Designing a minibinder against the Tsukamurella regulator yjdC

This site on yjdC, an HTH-type transcriptional regulator from Tsukamurella, poses a problem of mixed chemistry. A leucine and a tyrosine offer nonpolar surface, but they lie among lysines, aspartates and exposed backbone. A binder has to cover the former without cutting polar groups off from water and leaving them unpaired.

Target sequence: MDADQQRVAVLEAAEKLFYGKGIQAVGMDEIRAAAGVSLKAIYRLFPSKDALVAEVLAIRDRRWTDGLHKYVDRARGPEERVLAVFDWLDEMFAENDFRGCSFINSYGELGATSPTVAEAAQHNKSCYQDELSALVADAGLPERVAVQIGLLTEGALATAAILGPEGVVDGARQAARVLMGAQQEATPAP

Starting binder, 63 residues: GPSEEELEEELEELDDERELILRVIARYKAEGIPLHFDEIAELYEMLAEVEERMAEVEEELAQ

Here is the predicted structure of the unmutated complex.
């Protein structure tokens, strides 16, 4: 394996192990063994576990953003673009290995003690909120709808992880539609 | 059983691994990198295992 192939193998092994077992429980020796690389190779590629954690969380961040953008780009109007996150959640929750949001999970584990984890989670959630605010504004809806849909997204992620995904996205999407519709009904007729 | 040459090769590889572990530990101590993941404890455990295996190989070579 050349260095690029070793890097991919280490990142894939680390991503699977961190997601499945938590970050604190997984050491560099376990990751290098799962990746099929030497101890020298893993520390050459990633000088610390902290550096490896940062890269794995960056990969998960890009996956979230790309997944959301896929559904935003397919939506046929501004209101459907606001609801696009729920199509992304449907795809995510259908994955056989879904065990929750990487950022909720890692923040709960290490957010109090790891700046790397805390900052990655804050960045992911803040970037999502910013994008949601822009989509909501494009739909002519007030900022509070973006806050409310953000809460529904986070609640859906947590609930699907703990109780299972069945019905969770449908419930959150329907609640979002009610919130959006309530704004339109508040406009007085002349 | 492994040959004397095979044992000598293993000992060189173990010594290289020991030196790597020590270098990583020294870097963390010198740079003050936060060890939120208990990595120093893991490194010391790996060091102990390497040194134990080195002692076993050295004992076999002395026979």
């Amino acid at each position: 394996m050349d260095a690029d192939q070793q890097r991919v193998a280490v990142l894939e092994a680390a991503e699977k192990l961190f997601y499945g077992k938590g970050i604190q429980a997984v050491g560099m020796d376990e990751i290098r063994a799962a990746a099929g690389v030497s101890l020298k190779a893993i520390y050459r590629l990633f000088p610390s576990k902290d550096a490896l954690v940062a890269e794995v969380l960056a990969i998960r961040d890009r996956r979230w953003t790309d997944g959301l953008h896929k559904y935003v780009d397919r939506a046929r109007g501004p209101e459907e673009r606001v609801l696009a996150v729920f199509d992304w959640l449907d795809e995510m929750f259908a994955e056989n290995d879904f065990r929750g949001c990487s950022f909720i999970n890692s923040y709960g584990e290490l957010g109090a003690t790891s700046p790397t984890v805390a900052e990655a989670a804050q960045h992911n959630k803040s970037c999502y909120q910013d994008e949601l605010s822009a989509l909501v504004a494009d739909a002519g809806l007030p900022e509070r709808v973006a806050v409310q849909i953000g809460l529904l997204t986070e609640g859906a992620l947590a609930t699907a992880a703990i109780l299972g995904p069945e019905g969770v996205v449908d419930g959150a999407r329907q609640a979002a539609r009610v919130l959006m519709g309530a704004q339109q009904e508040a406009t007085p007729a002349p | 059983g492994p040959s004397e040459e095979e044992l000598e090769e293993e000992l060189e590889e173990l010594d290289d691994e020991r030196e790597l572990i020590l270098r990583v530990i020294a870097r963390y101590k010198a740079e003050g990198i936060p060890l939120h993941f208990d990595e120093i404890a893991e490194l010391y455990e790996m060091l102990a295992e390497v040194e134990e295996r080195m002692a076993e190989v050295e004992e076999e070579l002395a026979q």

Nothing here is measured: structures and binding effects alike are computational predictions.

The binder meets the target with two helices. Each variant applies a set of swaps to the working design, the best sequence so far, and is compared with it. Swaps always name binder residues.

E17->H + L43->W is expected to be a weaker binder than the start. In the working design, binder E17 on the first helix rests against target L39, and binder L43 on the second meets target Y43. The variant cannot be placed reliably, so its contacts are unknown. Tryptophan may be too bulky beside the tyrosine, though the histidine could also matter.

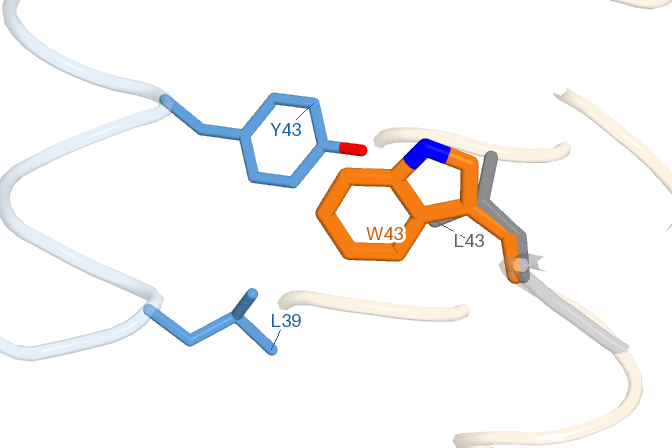
L43->W beside target L39 and Y43, with the variant laid onto the earlier pose and the old side chain gray, the new one orange and target residues blue. Dashes in these pictures mark polar contacts in a single prediction; a bond that most other predictions lack is treated as absent in the text.

With L20->Y + V24->A + E42->G, the expectation is a weaker binder. Binder L20 ordinarily covers target L39 and K40, binder V24 meets target Y43, and binder E42 hydrogen-bonds to the backbone of target M28 and D29. No dependable complex emerges. Glycine has no side chain to make those bonds and alanine offers less surface, either of which could contribute.

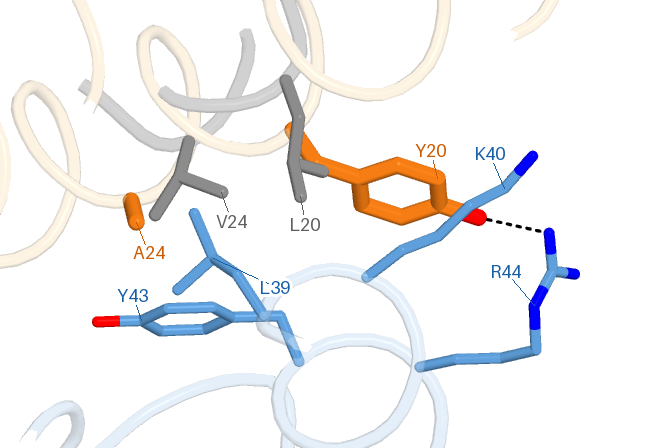
L20->Y + V24->A near target L39, K40, Y43 and R44.

E17->R + M46->L is also expected to bind more weakly. Both original residues touch target L39, and the methionine, on the second helix, reaches target D29 too. One swap reverses a charge and the other puts a branched chain in place of a flexible one, but with the variant's position uncertain, the cause stays open.

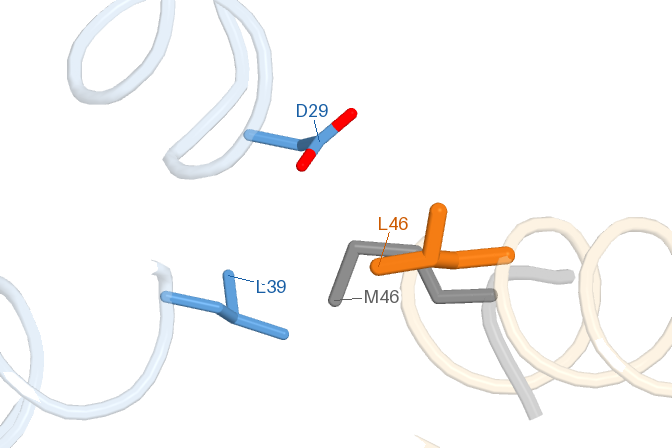
M46->L beside target D29 and L39.

A weaker binder is expected from V24->Y + F37->N + E42->H. Binder F37 has no lasting target contact, whereas V24 sits against target Y43 and E42 bonds to the target backbone. The new arrangement is unresolved. Tyrosine might crowd the valine's space, and histidine may be a poor substitute for a carboxylate.

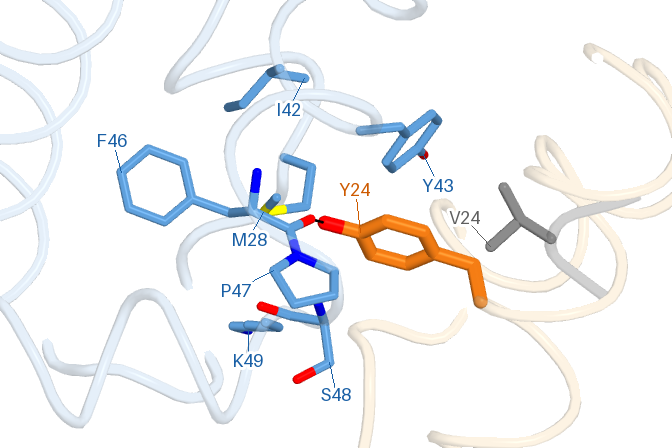
V24->Y among target residues including M28, Y43, P47 and K49.

L20->I + I21->A + Y28->W gives what is expected to be a weaker binder. All three sit on the binder's first helix, where L20 and I21 share target L39 and Y28 leans on target S48. There is no trustworthy new pose, but alanine plausibly leaves the target leucine less covered, and tryptophan demands more room by the loop.

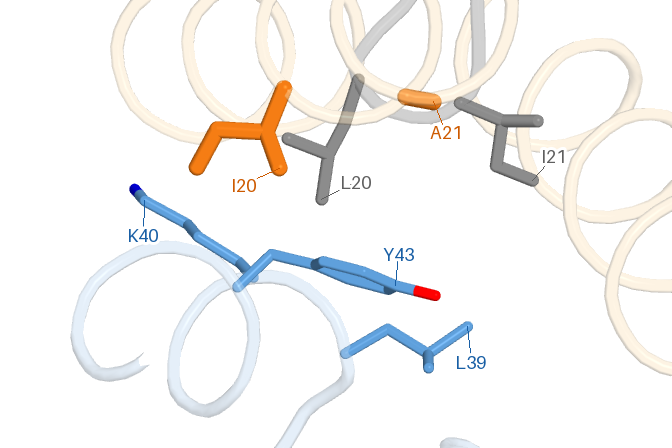
L20->I + I21->A near target L39, K40 and Y43.

For Y28->W + E39->I + E42->Q, weaker binding is expected, so the start remains the working design. Binder E39 hydrogen-bonds to target Y43 and the backbone of target K49, which an isoleucine side chain cannot do. Removing both backbone-binding carboxylates may be the cost, although the variant has no settled placement and the tryptophan could share the blame.

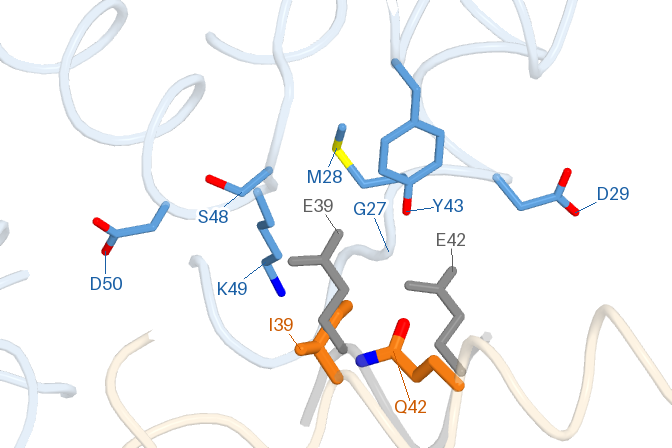
E39->I + E42->Q overlaid on the earlier pose, near target M28, D29, Y43 and K49.

L35->M + M46->I + A48->P is expected to be a much stronger binder, and all three swaps enter the working design. On the second helix, L35 has no steady hold on the target, but M35 lies against target K49, D50 and V53. Binder I46 keeps the old contacts with target D29 and L39, and binder position 48 stays out of the interface.

The binder also shifts. Its L20 now meets target Y43, its Y28 hydrogen-bonds to that tyrosine, and its H36 bonds to the backbone of target D50. In exchange, binder E17 eases off target L39, E39 loses its bond to the target K49 backbone, and E42 leaves target G27. Methionine's longer reach is an attractive explanation, but proline tends to bend helices and might influence the pose, so no single swap earns the credit.

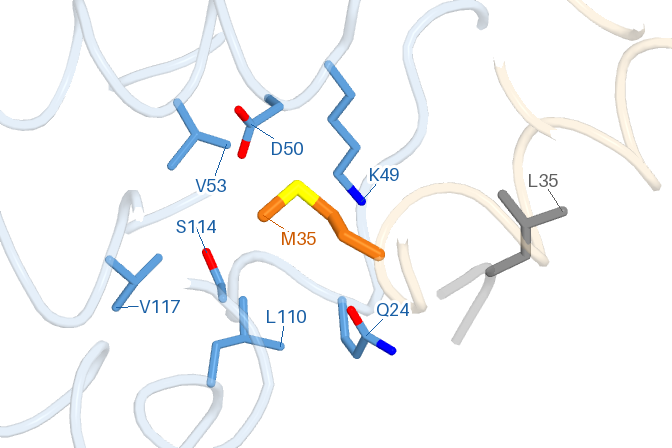
L35->M near target K49, D50, V53 and L110, with the old binder laid onto the new pose.

L43->A + I46->L is expected to be a far weaker binder than this new working design. Binder L43 only grazes target L39 and Y43, while I46 sits against target D29 and L39. The variant finds no convincing pose. Alanine may leave a hollow, and leucine, though the same size as isoleucine, branches differently and may fit less well.

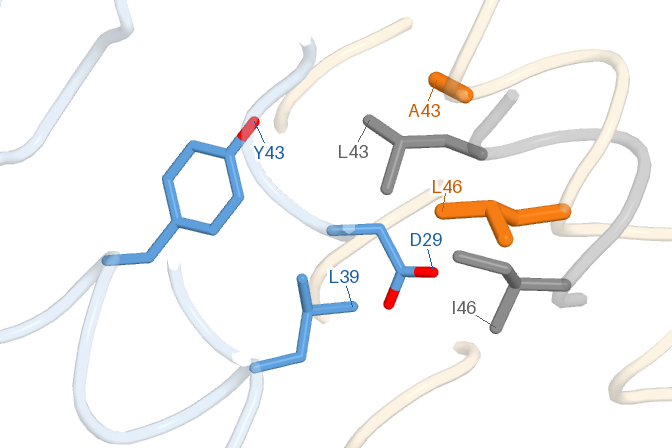
L43->A + I46->L beside target D29, L39 and Y43.

From D16->N + E17->R + R27->Y, a much weaker binder is expected. Binder D16 forms a salt bridge with target K40, E17 brushes target L39, and R27 hydrogen-bonds to the backbone of target P47. The new contacts cannot be established. The swaps make the helix less negative near a target lysine and remove arginine's flexible donor group, both plausible costs.

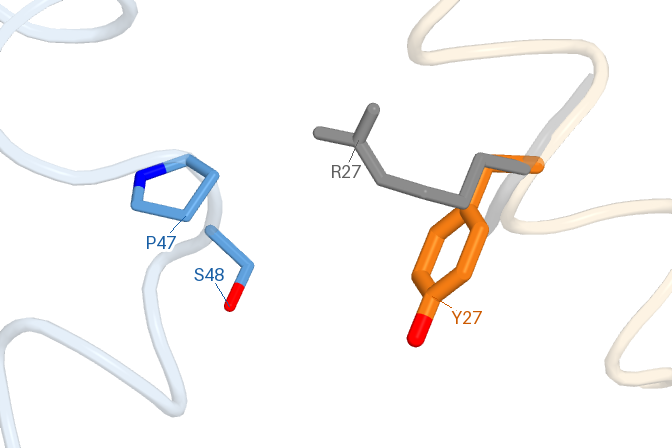
R27->Y overlaid on the earlier pose, beside target P47 and S48.

L20->V + Y28->L is expected to be a stronger binder, and both swaps are carried forward. Binder V20 keeps the leucine's contact with target K40 but gives up target Y43. Binder L28 merely skims target P47 and S48, where the tyrosine hydrogen-bonds to target Y43 and the K49 backbone.

Meanwhile binder E39 regains its hydrogen bond to target Y43 and settles against target Y43 and S48, leaving target G27. Binder M35 loses target K49, and binder H36 loses its backbone bond. One reading is that smaller side chains let the glutamate take over as the target tyrosine's partner, though the two swaps are not tested separately.

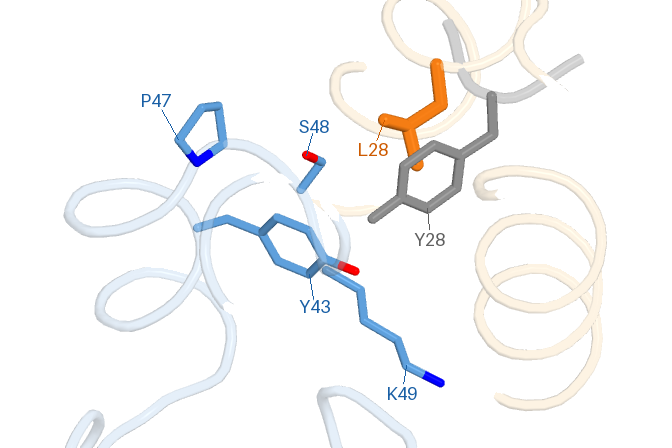
Y28->L near target Y43, P47, S48 and K49.

P2->M + D15->E + E19->T is expected to bind about as well as the working design, and is not kept. Position 2 lies in the binder's opening loop and the others on its first helix. None holds a target contact before or after, which fits the outcome, although binder E39 does lose touch with target M28.

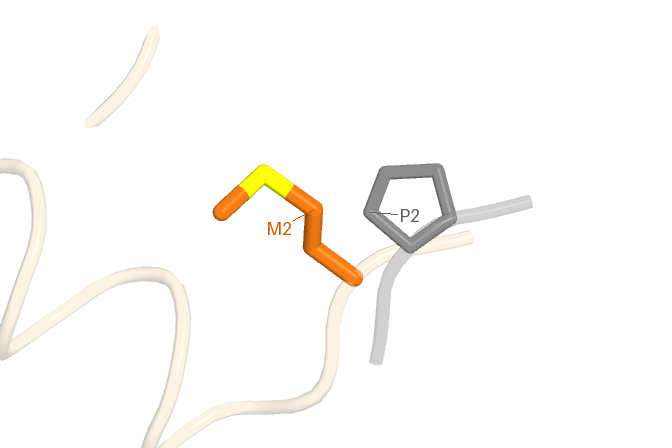
P2->M, with no target residue near enough to draw.

The expectation for L28->P + L43->R is a far weaker binder. Binder L28 has only glancing contact with the target loop, and binder L43 rests on target Y43. With no reliable complex to inspect, two explanations remain: proline may disturb the first helix, and arginine brings a charge into a nonpolar contact.

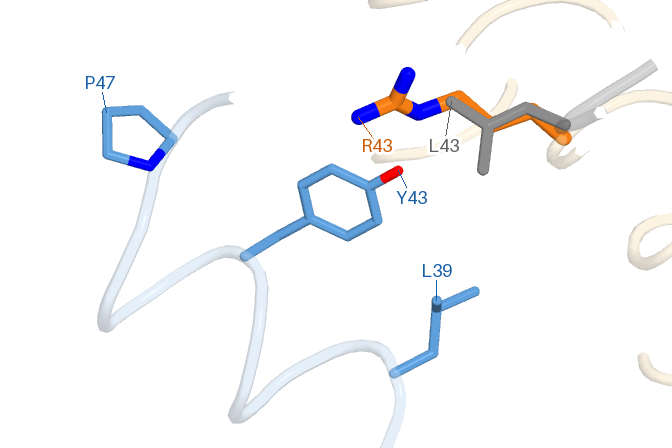
L43->R near target L39, Y43 and P47.

I33->V + E42->Q + L43->K is expected to bind much more weakly. Binder I33, in the connecting loop, just reaches target D50. Binder E42 bonds to the backbone of target M28 and D29 but lies near the negative charge of D29, so neutral glutamine could in principle help. Any such relief appears outweighed, perhaps by poorer backbone bonds or by lysine replacing leucine against target Y43. The variant's own contacts are uncertain.

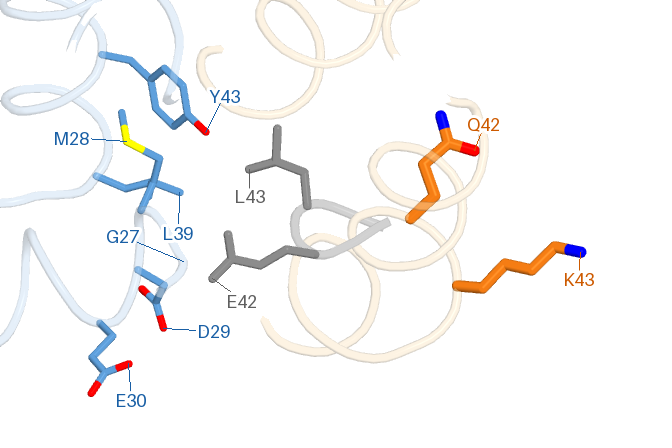
E42->Q + L43->K overlaid on the earlier pose, near target M28, D29, L39 and Y43.

A much weaker binder is expected with V20->W + E39->N + E42->M. Binder V20 touches target K40, while E39 nestles among target M28, Y43, S48 and K49, bonding to the tyrosine and the lysine's backbone. No clear binding mode results. Asparagine may be too short for those bonds, methionine cannot replace the polar contacts of binder E42, and tryptophan adds considerable bulk.

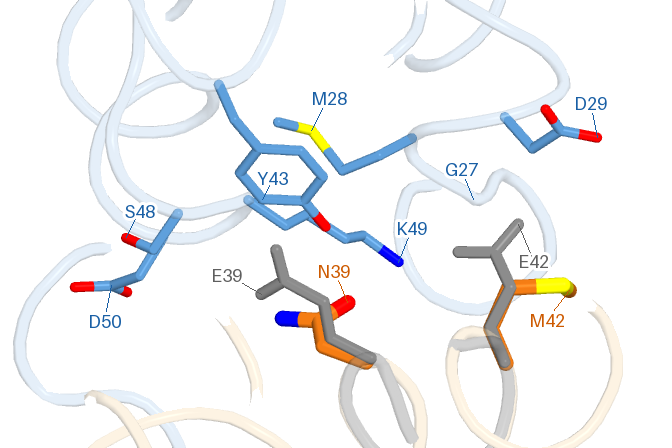
E39->N + E42->M overlaid on the earlier pose, near target M28, D29, Y43 and K49.

D16->E + L22->I leaves expected binding essentially unchanged, and the working design stands. Binder D16 now hardly reaches target K40, and the longer glutamate makes a salt bridge with it. Binder position 22 has no steady contact either way. The bridge may bring little because charges that pair at a surface give up favorable interactions with water.

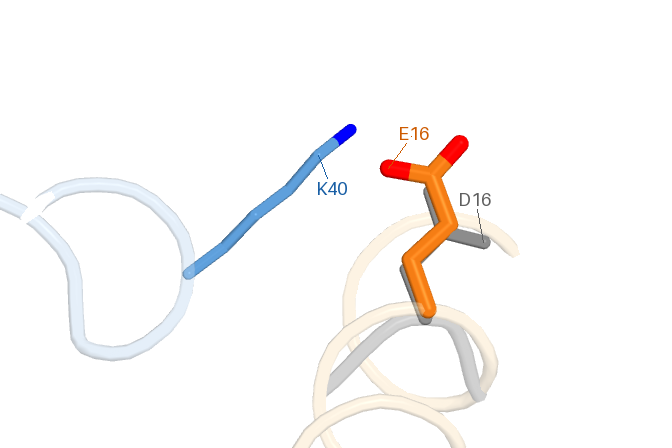
D16->E beside target K40.

R27->Y + M35->Y + E39->M is expected to be a far weaker binder. In the working design, R27 bonds to the target P47 backbone, M35 lies on target D50 and V53, and E39 links target Y43 and K49. The variant cannot be positioned with confidence. Methionine roughly matches glutamate's length without its hydrogen bonding, and rigid rings may fit poorly where flexible chains sit.

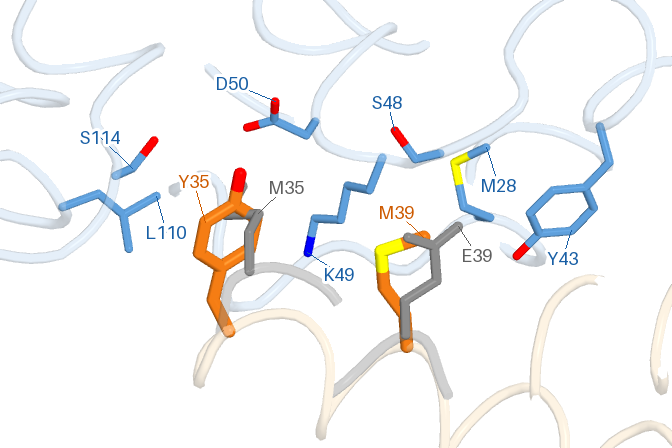
M35->Y + E39->M near target Y43, K49, D50 and L110.

With E13->D + E59->A, the design is expected to be neither a stronger nor a weaker binder, and the swaps are left behind. These positions, one on each helix, make no persistent target contact in either form, which probably explains their tolerance.

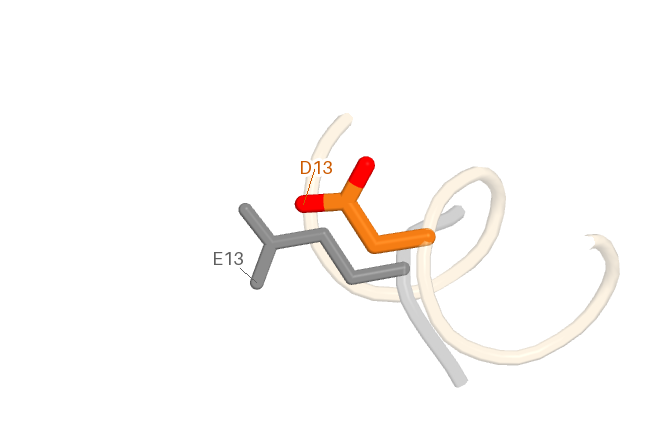
E13->D, with no target residue close enough to show.

For E39->Q + E42->K + L43->I, a much weaker binder is expected. The two glutamates bond to the target backbone, and the leucine meets target Y43. Lysine might seem suited to nearby target D29, but its charged amine cannot accept hydrogen bonds as a carboxylate does. The new pose is doubtful, and the glutamine or isoleucine could also contribute.

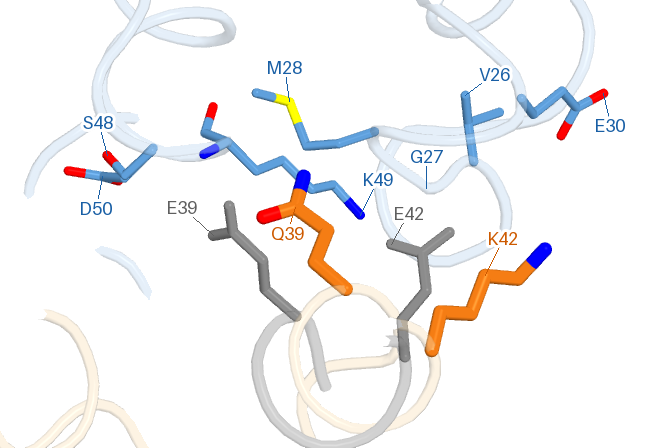
E39->Q + E42->K overlaid on the earlier pose, near target G27, M28, E30 and K49.

The best design overall carries L20->V + Y28->L + L35->M + M46->I + A48->P. It is expected to be a much stronger binder than the start, and its interface is modelled with confidence.

Final sequence: GPSEEELEEELEELDDEREVILRVIARLKAEGIPMHFDEIAELYEILPEVEERMAEVEEELAQ

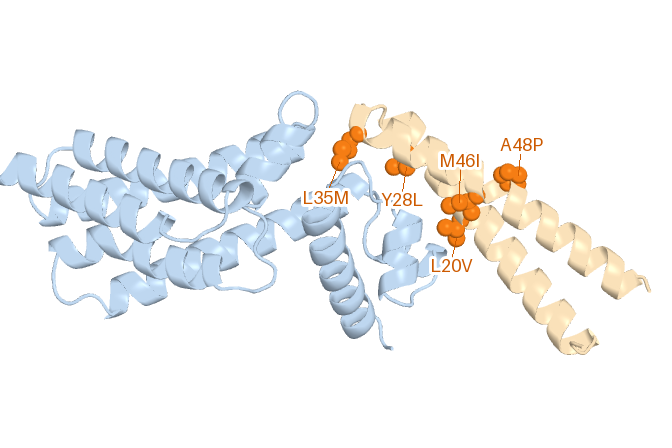
The whole final complex, with the target pale blue, the binder pale orange and side chains that differ from the start as orange spheres.

The predictions favor a binder with two glutamates on its second helix: E39 for target Y43 and the K49 backbone, and E42 for the backbone of target M28 and D29. Every variant that replaces either is expected to bind more weakly, although each carries other swaps too. Binder R27 adds a hydrogen bond to the backbone of target P47.

Around these polar contacts, the predictions favor nonpolar side chains of modest size: V20 on target K40, I21 on target L39, V24 and L43 on target Y43, I46 on target D29, and a flexible M35 on target D50 and V53. Binder L28 and P48 arrive with predicted gains, but their individual worth is unknown.

The patterns to avoid, all inferred from combined swaps, are new aromatic bulk at the interface, charge or a large change of size at binder position 43, leucine at 46, and loss of the side chains that bond to the target backbone. Swaps confined to positions outside the interface make little predicted difference, as does the added salt bridge to target K40.